Scientist: The target is the deazaflavin-dependent oxidoreductase (nitroreductase family) from Microlunatus: MNTQMTQRLLVTEPDQIPVGGYGLRVLEVPGRRSGEPRRTPVGLLRLEDGYRLVCPDRTRDWPSNLIAAGHGSVLAGGRRDDYRTEELHGRPAAEAVSRYLAAVDAPWAVAAFGLPDHPTPEQVEPALDRMAVFALVPAQS

The starting minibinder is: NEREEGEREILRMMEELLEMYQRGDDVGPLKKELVRKIESVDLSEEFFKLVEQFFTEFGIDDDDDD

A model of the two together, with the target as the first chain:
Amino acid sequence: MNTQMTQRLLVTEPDQIPVGGYGLRVLEVPGRRSGEPRRTPVGLLRLEDGYRLVCPDRTRDWPSNLIAAGHGSVLAGGRRDDYRTEELHGRPAAEAVSRYLAAVDAPWAVAAFGLPDHPTPEQVEPALDRMAVFALVPAQS
Amino acid sequence: NEREEGEREILRMMEELLEMYQRGDDVGPLKKELVRKIESVDLSEEFFKLVEQFFTEFGIDDDDDD
């Protein structure tokens, strides 16, 4: 399934992401053991000061690879944007999760995070240990 | 029609898979069946985006070593 989604996202013009919104993109990051580039679909959240990536399970391959690499690329529609990544913790991470779930607004998203509907950052914070949250910083600005 | 029936069945399978996942059950067999069903049905663009969102959010994808 991820291979099909990755192929479609790579060749299709992506929707624009408004502030407070989200869109599907392809993340490319070196594998933490192999060093080989790995591609996976991700939901890219746009906040007032930049992009976030949010994962309900920090043990998945892509957040583990991002933590190890400290950088990755966002691909869509034949374009590539390179970023350094900073893992967020505490309130900034909880706020990103809360904003992400509001942007996605889908029943399975909330269920994947194990949180109540429309969770506040305070409700997210106790669960952050299971999650991974990243700020994307352009590699050259 | 055939597309609509296929889409409803895929939704049912996705809901079942979510329930199994939340219980901690082994979702591997149902995930394989769901992927085969998705590949066998001509899905509307809107429905395919829904499927993509589901798999992206849940991480119910094949495990790759790394």

Colleague: All structures and binding outcomes here are computed by a model, not measured.

Scientist: What does the binder mutation Asp61Tyr do?

Colleague: The starting design has no reliable pose, so this loop aspartate has no known partners. Predicted binding is essentially unchanged. Tyr61 lies against target Asn2, Met5 and Pro41 and hydrogen-bonds to the Pro41 backbone, apparently too little on its own. The start remains the running best.

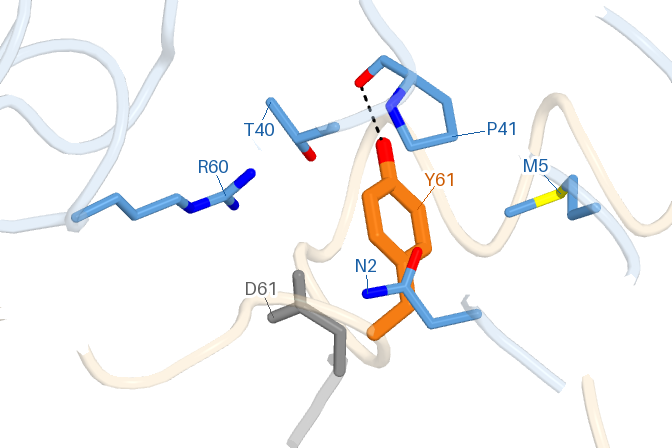
Asp61Tyr near target Asn2, Met5 and Pro41, with the old side chain gray, the new one orange and target residues blue. Dashes in these pictures mark polar contacts in a single prediction; some don't hold up in repeat predictions, and the text doesn't count them.

Scientist: And Asp64Tyr + Asp66Gln, in the acidic tail?

Colleague: Neither aspartate has defined contacts. Expected affinity stays about level, and the mutant still cannot be placed with confidence, so it is set aside.

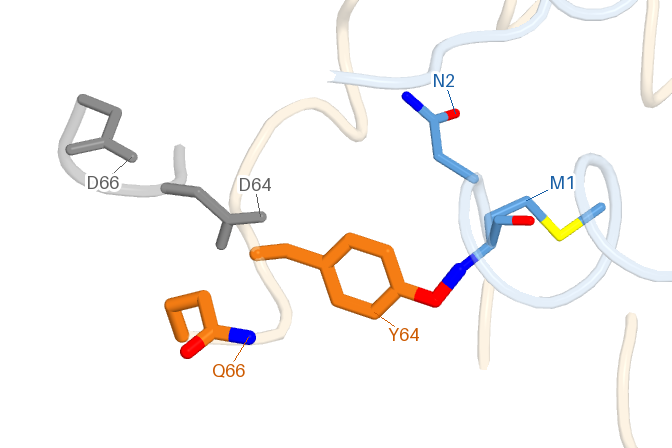
Asp64Tyr + Asp66Gln near target Met1 and Asn2, with the old binder overlaid on the new pose.

Scientist: What about Tyr21Phe + Glu52Val, in helices 1 and 3?

Colleague: Again, the original contacts are unknown. This mutant is predicted to bind far better and becomes the running best. Phe21 rests on target Ala112, and Val52 on Met5, Leu24 and Pro41. Shedding a hydroxyl and a charge probably suits these nonpolar surfaces, though the two contributions cannot be separated.

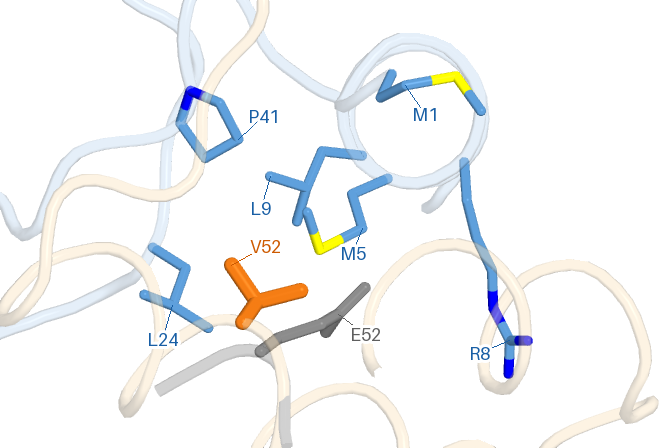
Glu52Val among target Met5, Leu24 and Pro41.

Scientist: How does Glu45Thr + Ile60Thr compare?

Colleague: Glu45, in helix 3, forms a salt bridge with target Arg8, while loop residue Ile60 grazes Asn2 and Met5. Predicted binding hardly moves, so neither mutation is kept. Thr45 only brushes target Arg8 and Thr12, and Thr60 meets Met1. The bridge may be dispensable, or new tail contacts may offset its loss.

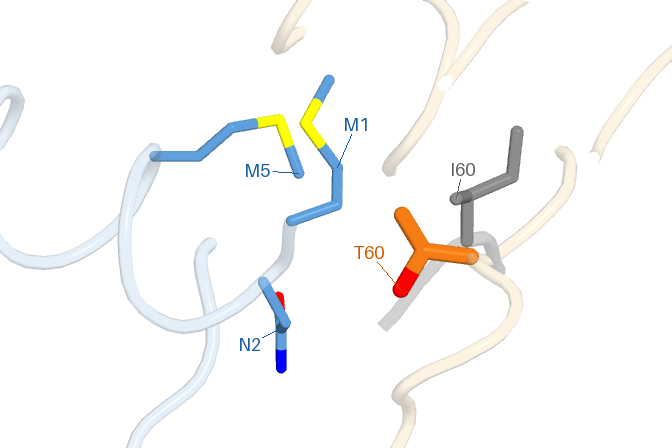
Ile60Thr beside target Met1, Asn2 and Met5.

Scientist: What happens with Phe58Ile + Asp61Phe?

Colleague: Phe58, ending helix 3, lies on target Trp108 and Ala112. Binder Asp61 pairs with target Arg60 but sits near the target's own Asp61. The mutations are predicted to improve binding greatly, giving a new running best. Ile58 makes a backbone hydrogen bond to target Arg60, and Phe61 covers Asn2, Met5 and Pro41. Trading charge repulsion for nonpolar contact plausibly helps, but Ile58 may share the credit, and a ring at 61 did not help the starting design.

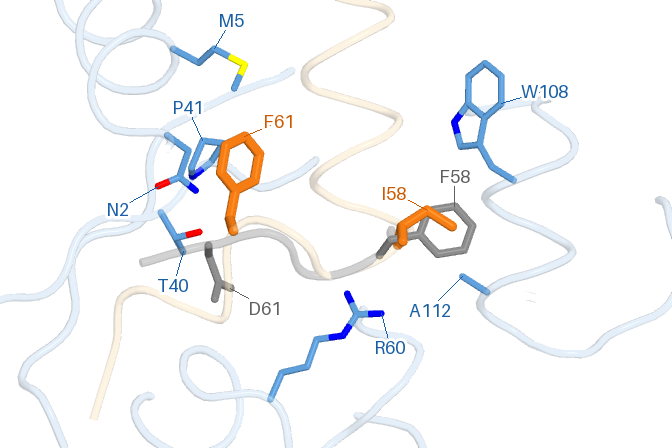
Phe58Ile + Asp61Phe with target Met5, Pro41, Arg60 and Trp108.

Scientist: And Ser44Arg + Phe54Leu?

Colleague: Loop residue Ser44 skims target Arg8, and Phe54 in helix 3 leans on Trp108. The mutant is a poorer predicted binder and is dropped. Both contacts persist, leaving the cause unclear. Leucine may cover the indole less well, or two arginines may repel.

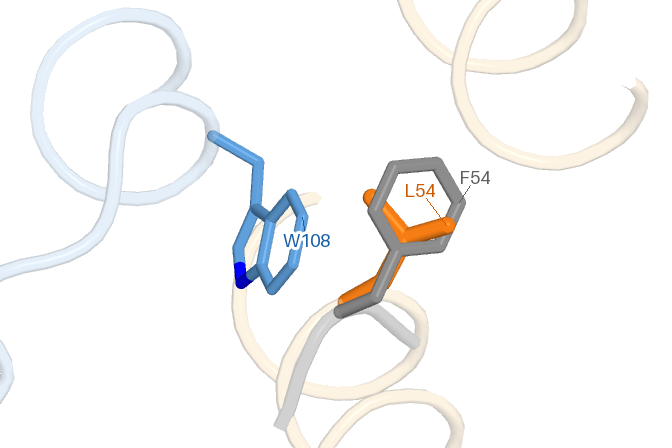
Phe54Leu beside target Trp108.

Scientist: What about Glu57Tyr, also in helix 3?

Colleague: Glu57 hydrogen-bonds to target Tyr100, bonds through its backbone to Arg60, and nestles against Tyr100, Trp108 and Ala109. The mutation is expected to reduce affinity sharply and is discarded. Tyr57 keeps all this and adds target Val104, while binder Gln53 loses Val104 and Thr56 loses Val42. Perhaps the ring crowds its neighbors, or the negative charge matters.

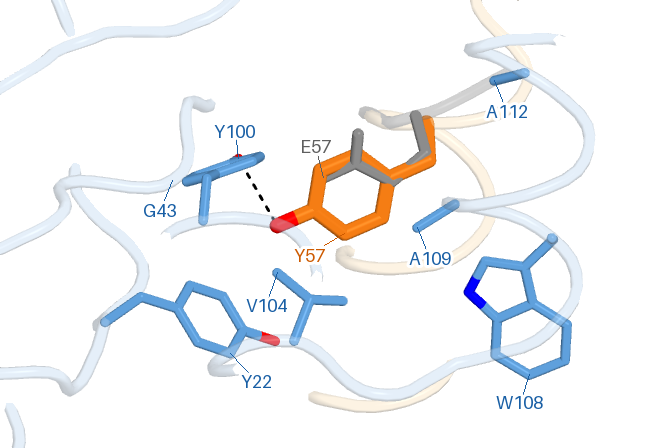
Glu57Tyr among target Tyr100, Val104, Trp108 and Ala109.

Scientist: Suppose the mutant is Glu57Tyr + Ile58Tyr?

Colleague: That replaces the same glutamate, plus the isoleucine whose backbone bonds to target Arg60. It is predicted to bind much worse than the running best. Tyr58 hydrogen-bonds to the backbones of target Trp108 and Ala112, but binder Leu18 and Tyr57 no longer lie on Trp108, and Gln53 loses its bond to it. Tyr57 alone is already costly, and Tyr58 does not rescue it.

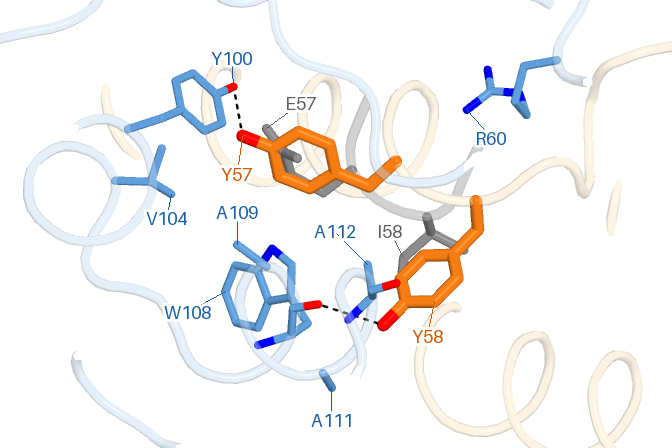
Glu57Tyr + Ile58Tyr near target Arg60, Tyr100, Trp108 and Ala112.

Scientist: How about Lys49Val + Phe61Lys?

Colleague: Lys49, in helix 3, forms a salt bridge with target Asp15 and lies along Leu24, while Phe61 covers the Met5 and Pro41 patch. The pair is predicted to impair binding severely and is not kept. Val49 scarcely reaches target Leu24, and Lys61 finds no stable partner. Losing either the ion pair or the aromatic cover could be responsible.

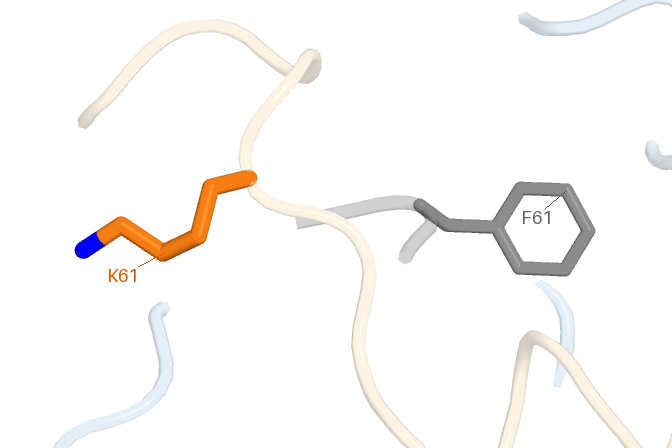
Phe61Lys, with the old binder overlaid on the new pose and no target residue near enough to draw.

Scientist: And Gln53Ile + Gly59Tyr?

Colleague: Gln53 sits against target Tyr22, Val104 and Trp108, hydrogen-bonding to the tryptophan. Gly59, just past helix 3, grazes Arg60. This is a much poorer predicted binder, so the running best stands. Ile53 touches only target Tyr22 and Leu24, while Tyr59 engages Asp57 and Arg60. Isoleucine cannot replace the amide's hydrogen bond, and losing glycine may strain the turn.

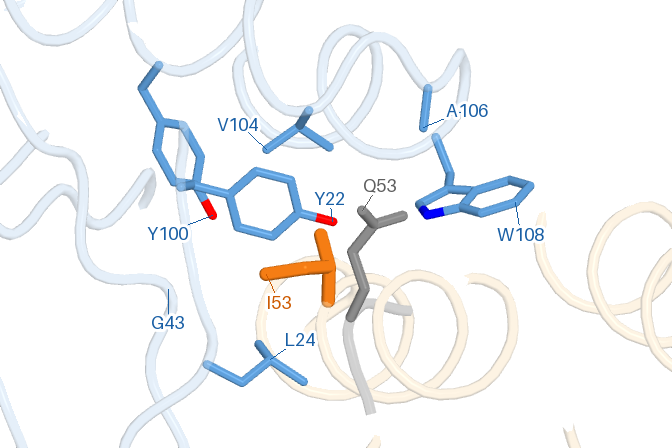
Gln53Ile near target Tyr22, Leu24, Val104 and Trp108.

Scientist: What does Glu39Phe do in helix 2?

Colleague: Glu39 rests on target Gln4. The mutation is expected to reduce affinity and is left behind. Phe39 adds target Met5, but the backbone bonds from binder Leu43 to target Arg8 and from binder Asp62 to target Asp61 disappear. The ring may nudge the binder out of position.

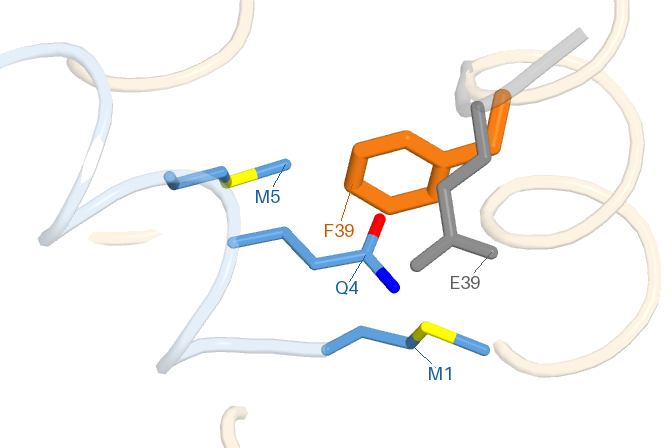
Glu39Phe beside target Gln4 and Met5.

Scientist: What of Lys49Gln + Val52Ala?

Colleague: Lys49 pairs with target Asp15, and Val52 sits among Met5, Leu24 and Pro41. The mutant is predicted to bind worse and is dropped. Gln49 loses the salt bridge, and Ala52 only just reaches target Met5 and Leu24. Both charge pairing and nonpolar filling probably suffer.

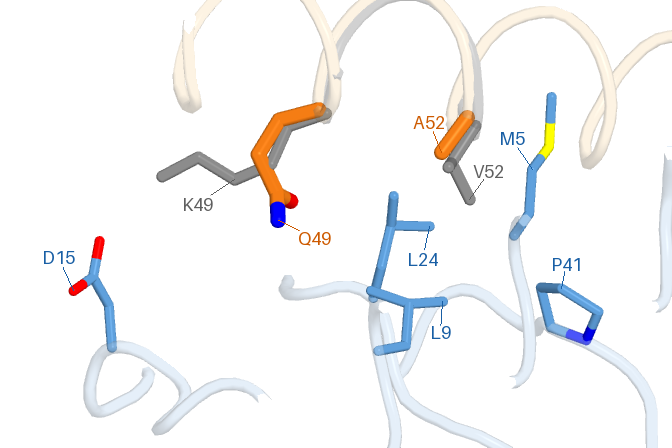
Lys49Gln + Val52Ala with target Met5, Asp15, Leu24 and Pro41.

Scientist: And Asp66Asn, at the binder's C-terminus?

Colleague: Asp66 touches target Gly31, hydrogen-bonds to the backbones of Arg32, Arg33 and Ser34 and to the Ser34 side chain, and forms a salt bridge with Arg38. The mutation is predicted to impair binding, so aspartate stays. Asn66 retains only a glancing contact with target Arg38. Since the shape is so similar, the charge likely anchors the tail in this basic loop.

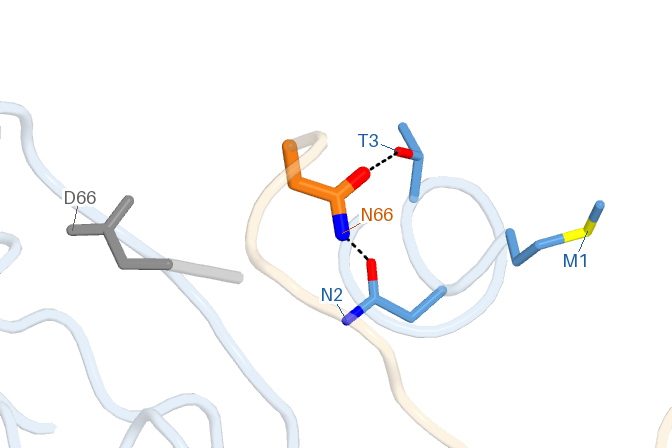
Asp66Asn near target Met1, Asn2 and Thr3, with the old binder overlaid on the new pose.

Scientist: How does Val52Phe + Asp66Glu fare?

Colleague: These replace the valine in the target's Met5, Leu24 and Pro41 patch and that same tail aspartate. Expected affinity falls steeply, and neither is kept. Phe52 gains target Leu9 as binder Phe48 loses it, suggesting crowding. Glu66 loses the loop network despite its charge, so length probably matters too.

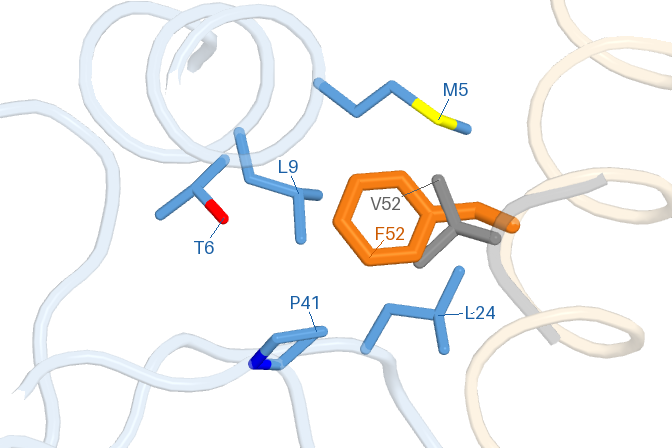
Val52Phe among target Met5, Leu9, Leu24 and Pro41.

Scientist: What about Ile38Val in helix 2?

Colleague: Ile38 makes only faint contact with target Met5. The mutation is expected to enhance affinity and joins the running best. Val38 settles against Met5, and binder Asp63 picks up target Met1. One carbon fewer may allow a closer fit.

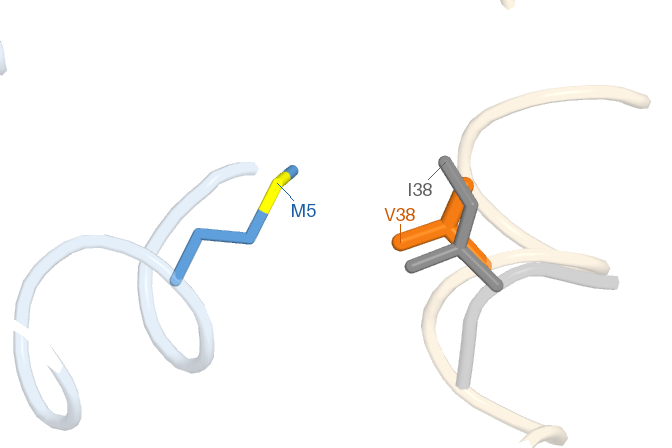
Ile38Val beside target Met5.

Scientist: And Val38Ile + Glu57Lys?

Colleague: Val38 lies on target Met5, and Glu57 bonds to Tyr100 and Arg60. The mutant is predicted to bind far worse and no longer has a reliable pose. Ile38 merely restores the previous running best, which docks well, so Lys57 accounts for the lost pose. Positive charge near target Arg60 is a plausible cause.

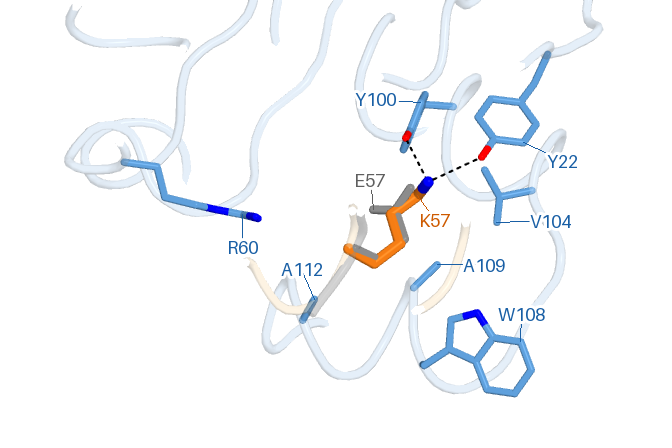
Glu57Lys near target Arg60, Tyr100 and Trp108.

Scientist: Which design comes out best overall?

Colleague: The one carrying Tyr21Phe + Ile38Val + Glu52Val + Phe58Ile + Asp61Phe, a far better predicted binder than the start, with a confidently modelled interface: NEREEGEREILRMMEELLEMFQRGDDVGPLKKELVRKVESVDLSEEFFKLVVQFFTEIGIFDDDDD

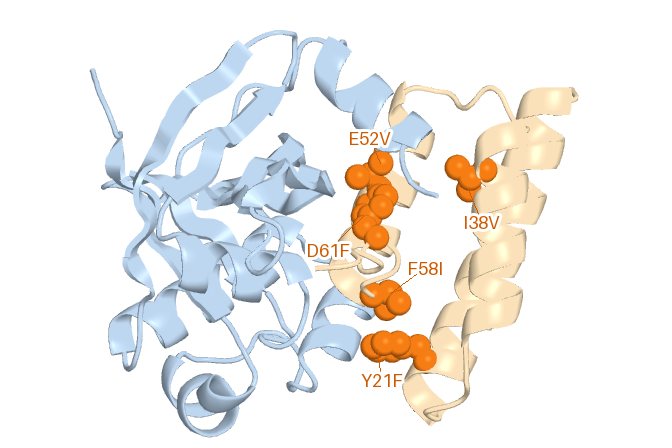
The final complex, with the target pale blue, the binder pale orange and side chains differing from the start as orange spheres.

Scientist: So what does this target want from a binder?

Colleague: The predictions favor nonpolar cover on two patches, with helix 3 spanning both. Around target Met5, Leu24 and Pro41, they favor compact valines at binder positions 38 and 52 and phenylalanine at 61, alongside Phe48 and Phe55. Around target Trp108 and Ala112, the binder supplies Leu18, Phe21, Leu50, Phe54 and Ile58.

They also favor specific polar partners: binder Lys49 for target Asp15, Gln53 for Tyr22 and Trp108, Glu57 for Tyr100, and a short, charged Asp66 for the loop from Arg32 to Arg38.

They argue against tyrosine or lysine at binder position 57, phenylalanine at 39 and asparagine at 66. Shrinking or enlarging Val52, altering Lys49 or Gln53, and putting lysine at 61 also look unfavorable, though those appear only in paired mutations. In these models, a larger side chain that gains contacts often costs its neighbors theirs.